The starting design is a nanobody (VHH) directed at a crustacean (Pleocyemata) protein, putative alcohol dehydrogenase transcription factor Myb/SANT-like-containing protein 1, possibly just one domain of it. All structures and binding outcomes here come from computation, not from measurement.

Target: MSVPPSATDQGNVHWSREETMVLIELYRQHPCLWNVKVDMYRDRDKRAAALRQITEDMNRSGTTVTTSDVKRKIESLRNQHRRELRKMQK

Starting design: QVQLVETGGGLVQPGGSLRLSCTASGFTFSSYYMTWYRQAPGKQRELVAVINHKGTVTNYTDSVRGRFTISRDNTKNMVYLQMNSLKPEDTAVYYCNVKKSKSWGQGTQVTVSS

The two are predicted to dock like this:
């Protein structure tokens, strides 16, 4: 199910539908960012490393995002569509 | 100028498989995400699958998840869509695309019918 609403959860950087779908999957691959049951949840160093890895995997399409942009978009998606993000974790 | 050429479509029975290919040129292929879209007659074109520039991250629309696999070969400038367990609802013209492209290729027809 494609879920994130388009406009109201934006920071300053525009995210295409394709980029958002890639970000959601990258986020899913890093449970320390969302799964309260893993040992690394809230580990500041592990979370920072995950965000850097996500940022590296997002960048290369002639448009760059920073780690701050990634963090902001993830938080926006979490706040407005938590149910949908968790569904994609399956 | 960006060029995208889709091949590999055909007529197949329900439950069958097809592998689509897309040859890309006119841009630095390994720097861009690639997508597959499809369009059935009278319907809007819909996103099917996306793959990041390295080929390490993929995502799918729900209706094909678990049945289709997107992949890429950056040494050959190609992107693929392996389609398994095909259903009549998968009947459509399939297109590959890249964000910077201003136009679509001709696509490749997939028809799933008994």
């Amino acid at each position: 199910m494609s879920v994130p609403p388009s406009a109201t959860d934006q920071g300053n950087v525009h995210w295409s539908r394709e980029e958002t779908m890639v970000l959601i999957e990258l986020y899913r691959q890093h449970p320390c960012l969302w799964n309260v049951k893993v040992d690394m949840y809230r580990d500041r160093d592990k979370r920072a490393a995950a965000l850097r890895q996500i940022t590296e995997d997002m960048n290369r399409s002639g448009t760059t995002v920073t780690t701050s942009d990634v963090k902001r978009k993830i938080e926006s998606l979490r706040n407005q569509h938590r149910r949908e993000l968790r569904k994609m974790q399956k | 100028q960006v060029q995208l050429v889709e091949t590999g479509g055909g007529l197949v029975q329900p439950g069958g498989s097809l592998r689509l290919s897309c040859t890309a040129s006119g841009f630095t292929f390994s720097s861009y995400y690639m997508t597959w879209y499809r369009q059935a007659p009278g319907k809007q074109r819909e996103l099917v699958a996306v793959i990041n520039h390295k080929g390490t991250v993929t995502n799918y629309t729900d209706s094909v998840r678990g049945r289709f696999t997107i992949s890429r070969d950056n040494t050959k400038n190609m992107v693929y869509l392996q389609m398994n367990s095909l259903k009549p609802e998968d009947t459509a013209v399939y297109y590959c695309n890249v964000k910077k492209s201003k136009s679509w290729g001709q696509g490749t027809q997939v028809t799933v019918s008994s």

Numbering runs sequentially along each chain, without an antibody scheme. The binder sits against a largely helical surface. In CDR1, its Y33 lies on target E19, V22 and M58, while S31 and Y32 meet target S61. In CDR2, binder V50 and V57 cover a stretch including target V22 and L26, and H53 and K54 reach target D57. Framework residues Y37 and L47 meet target E18, and K99 in CDR3 pairs with target E19.

Each candidate edits the template, meaning the best design so far. All edited positions belong to the binder.

## Candidate 1

The binder bearing S31K+T58D is predicted to engage the target less tightly than the template does. S31 in CDR1 shares a backbone hydrogen bond with target S61, and T58 in CDR2 grazes target E25. The candidate has no reliable pose, so its contacts are unknown, though an aspartate near E25 could be repelled. The template stays.

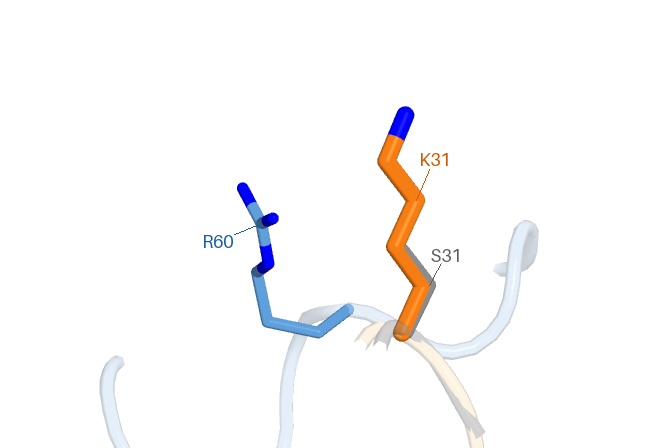
S31K laid onto the template's pose near target R60, with the old side chain gray, the new one orange and target residues blue. Only one of the repeated predictions is pictured each time, with dashes for its possible hydrogen bonds; a bond that most other predictions lack is treated as absent in the text.

## Candidate 2

What K54S+T56V does to predicted binding is leave it about as it is. In CDR2, serine gives up the salt bridge to target D57, and valine drops a faint contact with target Q29. Binder Y33 and H53 take over from S31 and Y32 at target S61, which may compensate. Neither edit is kept.

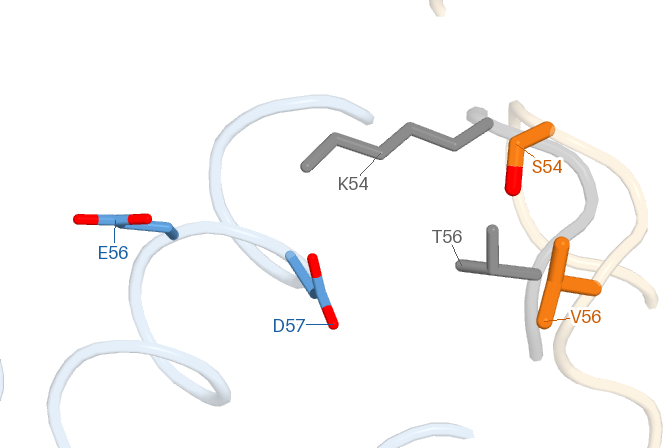
K54S+T56V beside target E56 and D57.

## Candidate 3

For S31N+N52R, the computed consequence for complex formation is a loss. S31 bonds to target S61 through its backbone, and N52 in CDR2 only brushes target V22 and D57. Arginine may be too bulky there, but the candidate cannot be placed with confidence. The template is unchanged.

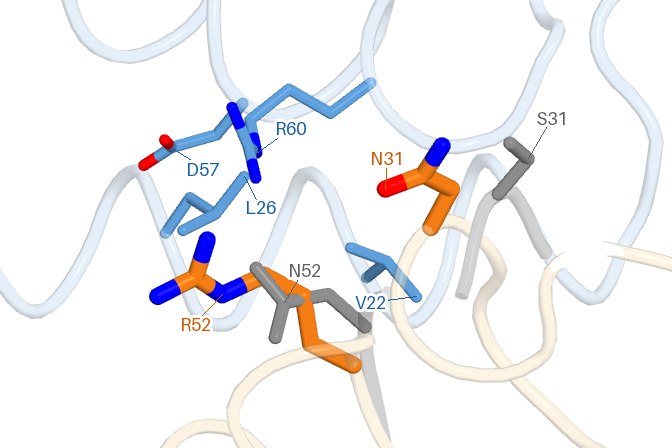
S31N+N52R with target V22, L26, D57 and R60.

## Candidate 4

With Y32W+T58L, the binder is expected to hold the target about as tightly as the template does. The pose shifts: the larger ring at 32 leaves target S61 for R60 and G62, and leucine rests on target V22, E25 and L26. Meanwhile, binder Y33 comes off target E19 and V22. Gains and losses appear to cancel, and the edits are dropped.

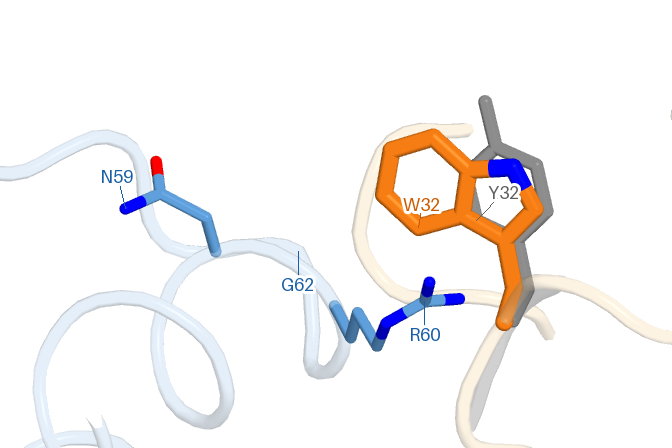
Y32W near target N59, R60 and G62, with the old binder laid onto the new pose.

## Candidate 5

What S31W+Y33K does to modelled binding is weaken it. Tryptophan replaces the small serine beside target S61, and lysine replaces the ring lying on target E19, V22 and M58. No dependable pose emerges. Lysine could pair with E19 but would probably cover the nonpolar residues poorly. The template stands.

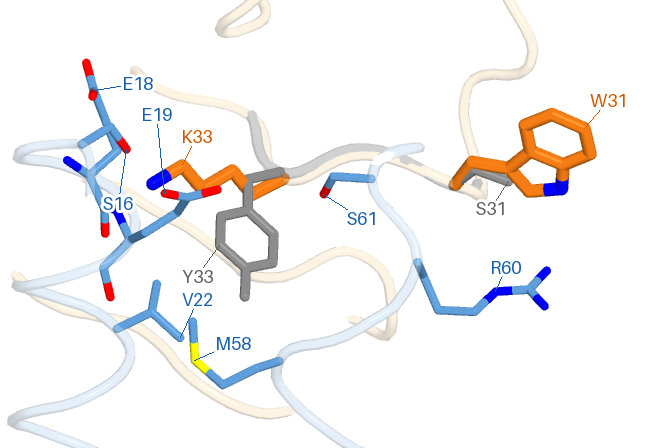
S31W+Y33K laid onto the template's pose, near target E19, V22, M58, R60 and S61.

## Candidate 6

T28D+H53Y brings a predicted gain in complex formation. Position 28 in CDR1 makes no lasting target contact in either form. H53 lies on target D57 and bonds to the backbone of target N59, whereas tyrosine rests on target R60, a plausible partner for an aromatic ring. Binder K99 adds packing on target E19, while S31 and Y32 loosen at target S61.

The contacts point toward H53Y, but neither edit is tested alone. This candidate becomes the template.

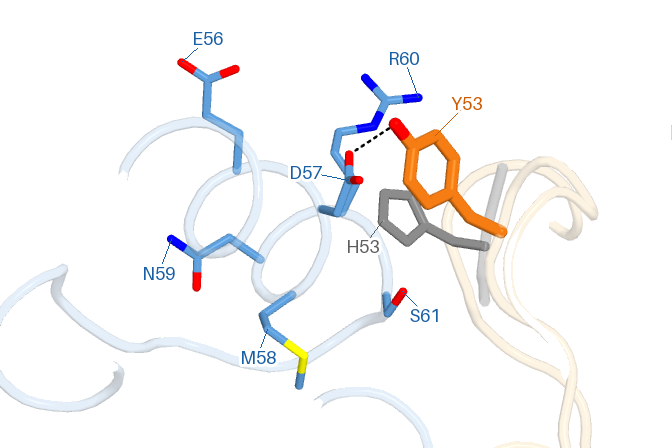
H53Y beside the target stretch from E56 to S61, including D57 and R60.

## Candidate 7

The binder carrying N52G+V57I is predicted to bind less tightly than the template. Glycine removes a light touch on target V22. Isoleucine keeps valine's contacts with target E25 and L26 but not V22. Binder V50 gains target M21, and K99 loses its packing on target E19. These small shifts do not single out a cause, and the template stays.

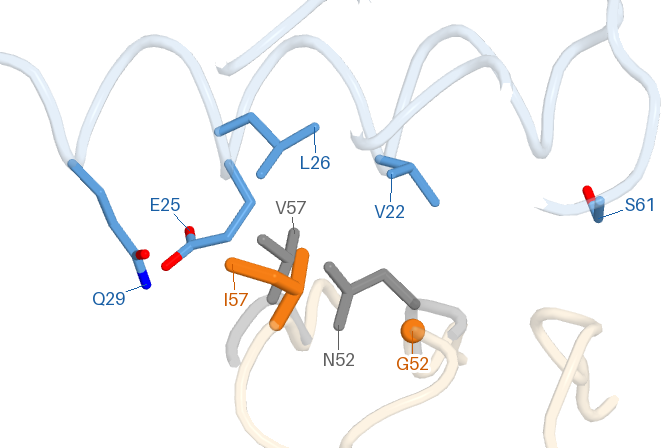
N52G+V57I with target V22, E25, L26, Q29 and S61.

## Candidate 8

What Y33K+T56N does to computed binding is weaken it greatly. In the template, Y33 rests on target E19 and S61, and the backbone of T56 bonds to target Q29. The candidate's placement is uncertain. Both candidates with Y33K fare poorly, suggesting that a positive charge cannot replace this ring, though each has a second edit. Nothing carries forward.

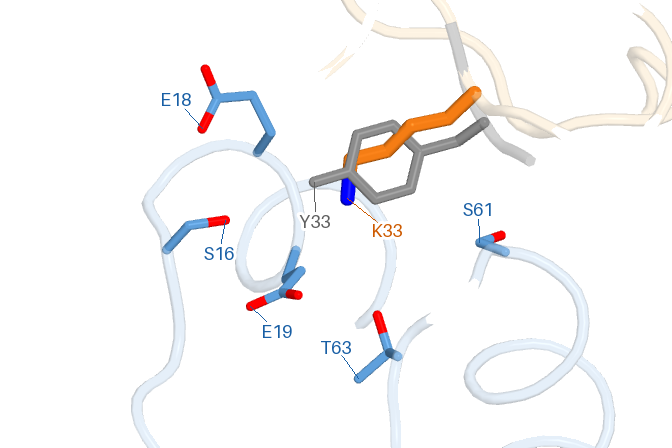
Y33K near target S16, E18, E19, S61 and T63.

## Candidate 9

For Y33W+V57I, the modelled effect on complex formation is a loss. Tryptophan keeps target E19 and S61 and adds V22 and M58. Isoleucine extends valine's patch to target Q29, while binder K99 loses its packing on target E19. The broader contacts do not explain the result: touching more of the target need not mean fitting it better. The template is retained.

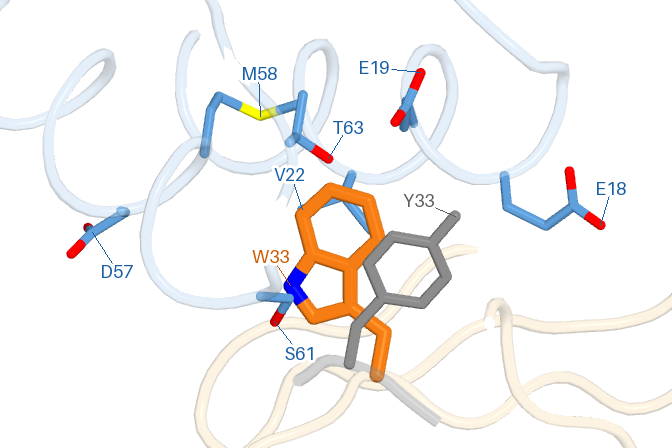
Y33W among target E18, E19, V22, D57, M58 and S61.

## Candidate 10

The binder bearing N52G+G55E is expected to engage the target more tightly than the template does. Glycine gives up the slight contact with target V22, and position 55 stays clear of the target before and after. Elsewhere, binder Y32 settles on target S61, V50 reaches target M21, and K54 forms a salt bridge with target D57.

Moving a flexible glycine within CDR2 may reshape the loop. Since N52G also appears in candidate 7, its effect cannot be read apart from its partner. This is the new template.

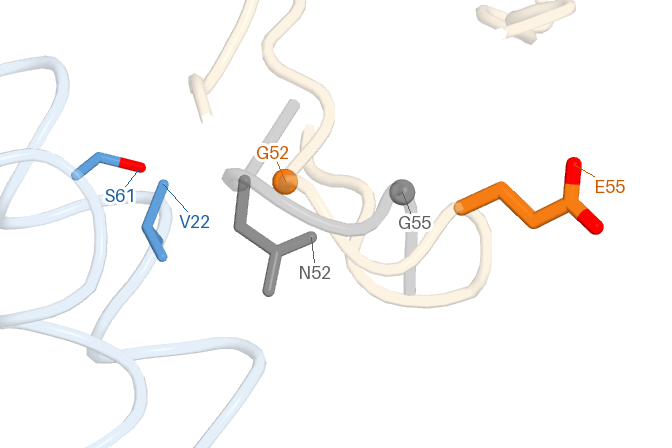
N52G+G55E, with target V22 and S61 drawn.

## Candidate 11

What S31T+V50A does to predicted binding is weaken it sharply. Threonine adds a branch where the backbone of S31 bonds to target S61. Alanine shortens a side chain that covers target M21 and V22, possibly leaving a gap, although no trustworthy pose is available to show it. Both edits are discarded.

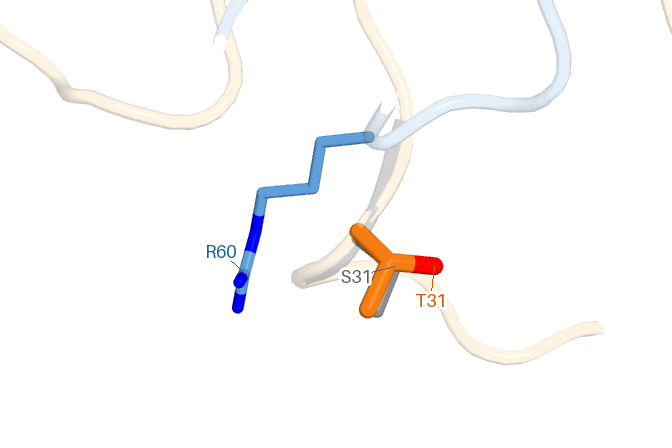
S31T laid onto the template's pose near target R60.

## Candidate 12

Y53F+V57S gives a large computed loss in complex formation. Y53 now rests on target D57 and R60 and hydrogen-bonds to D57, and phenylalanine lacks its hydroxyl. Serine puts a small polar group where valine meets target E25 and L26. Either change could be costly, and the pose is too uncertain to tell. The template stays.

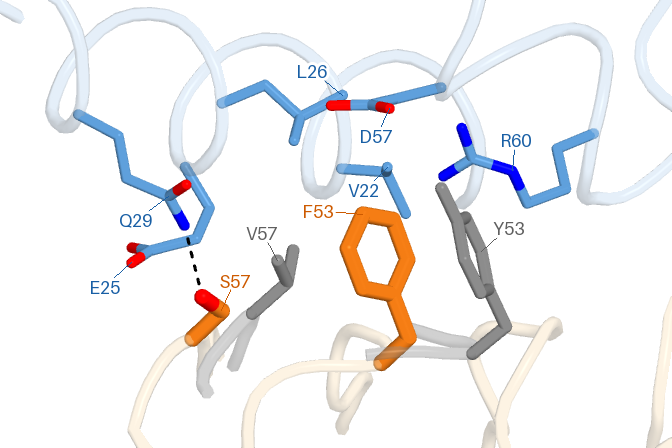
Y53F+V57S with target V22, E25, L26, Q29, D57 and R60.

## Candidate 13

With V57P+K100R, the binder is predicted to hold the target far less tightly than the template does. V57 lies on target E25 and L26, and K100 in CDR3 bonds to the backbone of target G62. Proline may distort CDR2, and arginine's broader tip may fit differently, but no firm pose results. Neither edit is adopted.

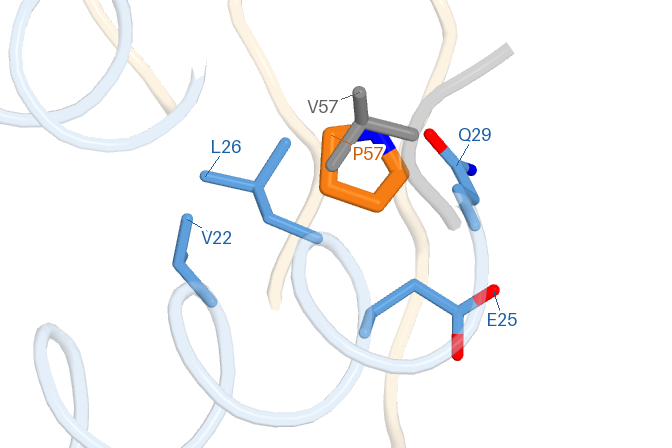
V57P near target V22, E25, L26 and Q29.

## Candidate 14

What T56S+N59W does to expected binding is weaken it severely. T56 bonds to target Q29 through its backbone, which serine could also do. Binder N59 lies against target M21 and bonds to its backbone, a compact polar role that tryptophan probably cannot fill. Without a credible pose, this remains an inference. The template holds.

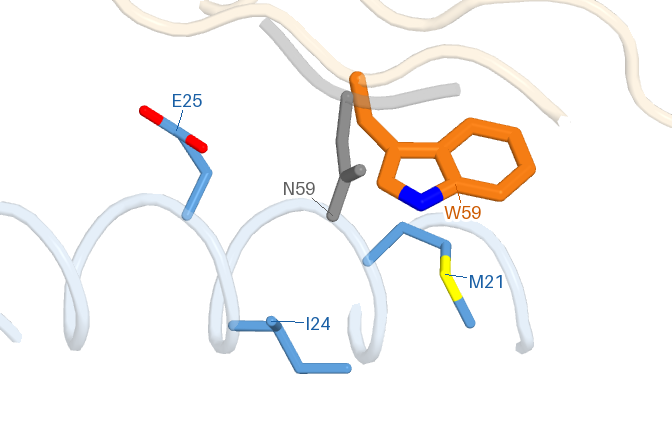
N59W beside target M21, I24 and E25.

## Candidate 15

For V50A+K54R, the predicted consequence is a large loss in complex formation. Arginine retains the charge that pairs K54 with target D57, while alanine reduces the cover over target M21 and V22. The binder again has no clear placement. V50A is shared with candidate 11, making it the likelier cause, though it is never isolated. The template is kept.

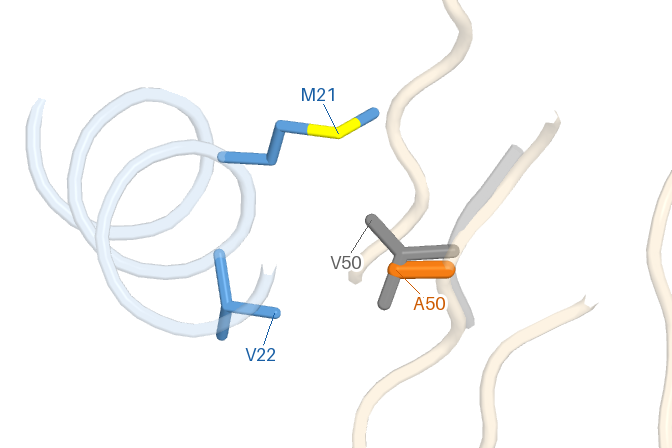
V50A facing target M21 and V22.

## Candidate 16

The binder bearing M34K+V57I is predicted to engage the target more tightly than the template does. Position 34 in CDR1 has no stable target contact either way, and isoleucine narrows valine's contacts to target L26. Binder S31 and Y32 move from target S61 to G62, while Y33 leaves target V22 and forms a backbone hydrogen bond with S61.

Position 34 usually points into the nanobody core, so lysine may act by repositioning CDR1. V57I also appears in two losing candidates, so it is not a general improvement. The pair becomes the template.

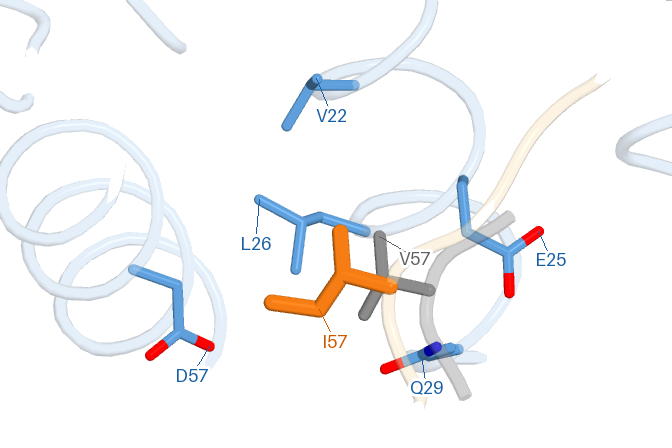
V57I with target V22, E25, L26, Q29 and D57.

## Candidate 17

What G52P+T58I does to modelled binding is weaken it greatly. Glycine skims target S61, whereas proline presses on target V22. Position 58 only grazes target E25 in either form. Binder K99 gains a salt bridge with target E19, but CDR1 loses its backbone bonds to target S61 and G62, along with Y32's packing. A stiffer CDR2 may be displacing its neighbor. The template stays.

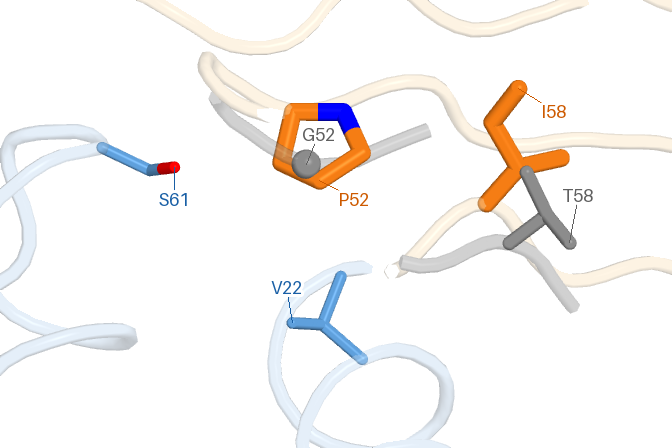
G52P+T58I, with target V22 and S61 drawn.

## The final design and what the target wants

The overall best is candidate 16, which carries T28D+M34K+N52G+H53Y+G55E+V57I. It is predicted to bind far better than the starting design, with moderate confidence in the modelled interface.

Final design: QVQLVETGGGLVQPGGSLRLSCTASGFDFSSYYKTWYRQAPGKQRELVAVIGYKETITNYTDSVRGRFTISRDNTKNMVYLQMNSLKPEDTAVYYCNVKKSKSWGQGTQVTVSS

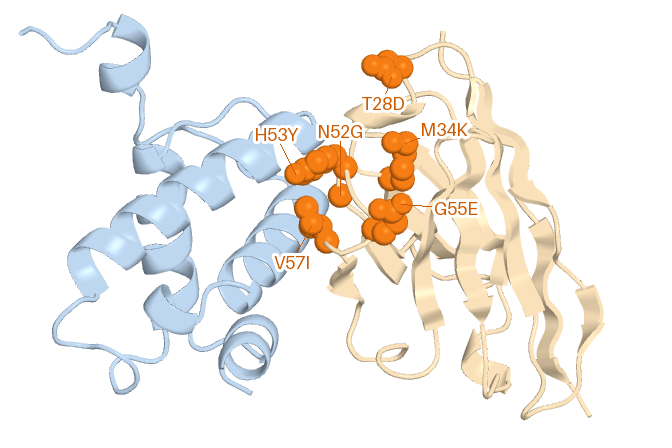
The whole final complex, with the target pale blue, the binder pale orange and side chains that differ from the start as orange spheres.

Because every edit comes in a pair, the lessons for single positions are inferences. The predictions favor nonpolar cover for target M21, V22 and L26, supplied by binder L47, V50 and a valine or isoleucine at 57. Around this patch, they favor binder T35 and Y37 at target E18, a compact polar N59 bonding to target M21, and the backbone of T56 bonding to target Q29.

On the other side, they favor tyrosines at binder 33, against target E18, E19 and S61, and at 53, where it both packs and hydrogen-bonds with target D57 and R60. Binder S31, Y32 and K99 hold target G62, and glycine suits 52 when accompanied by glutamate at 55.

The predictions discourage replacing binder S31 or Y33, shrinking V50, or placing arginine or proline at 52, serine or proline at 57, or tryptophan at 59. An added salt bridge or a broader contact is no guarantee of better predicted binding, especially if CDR1 loses its backbone pairing with target S61 and G62.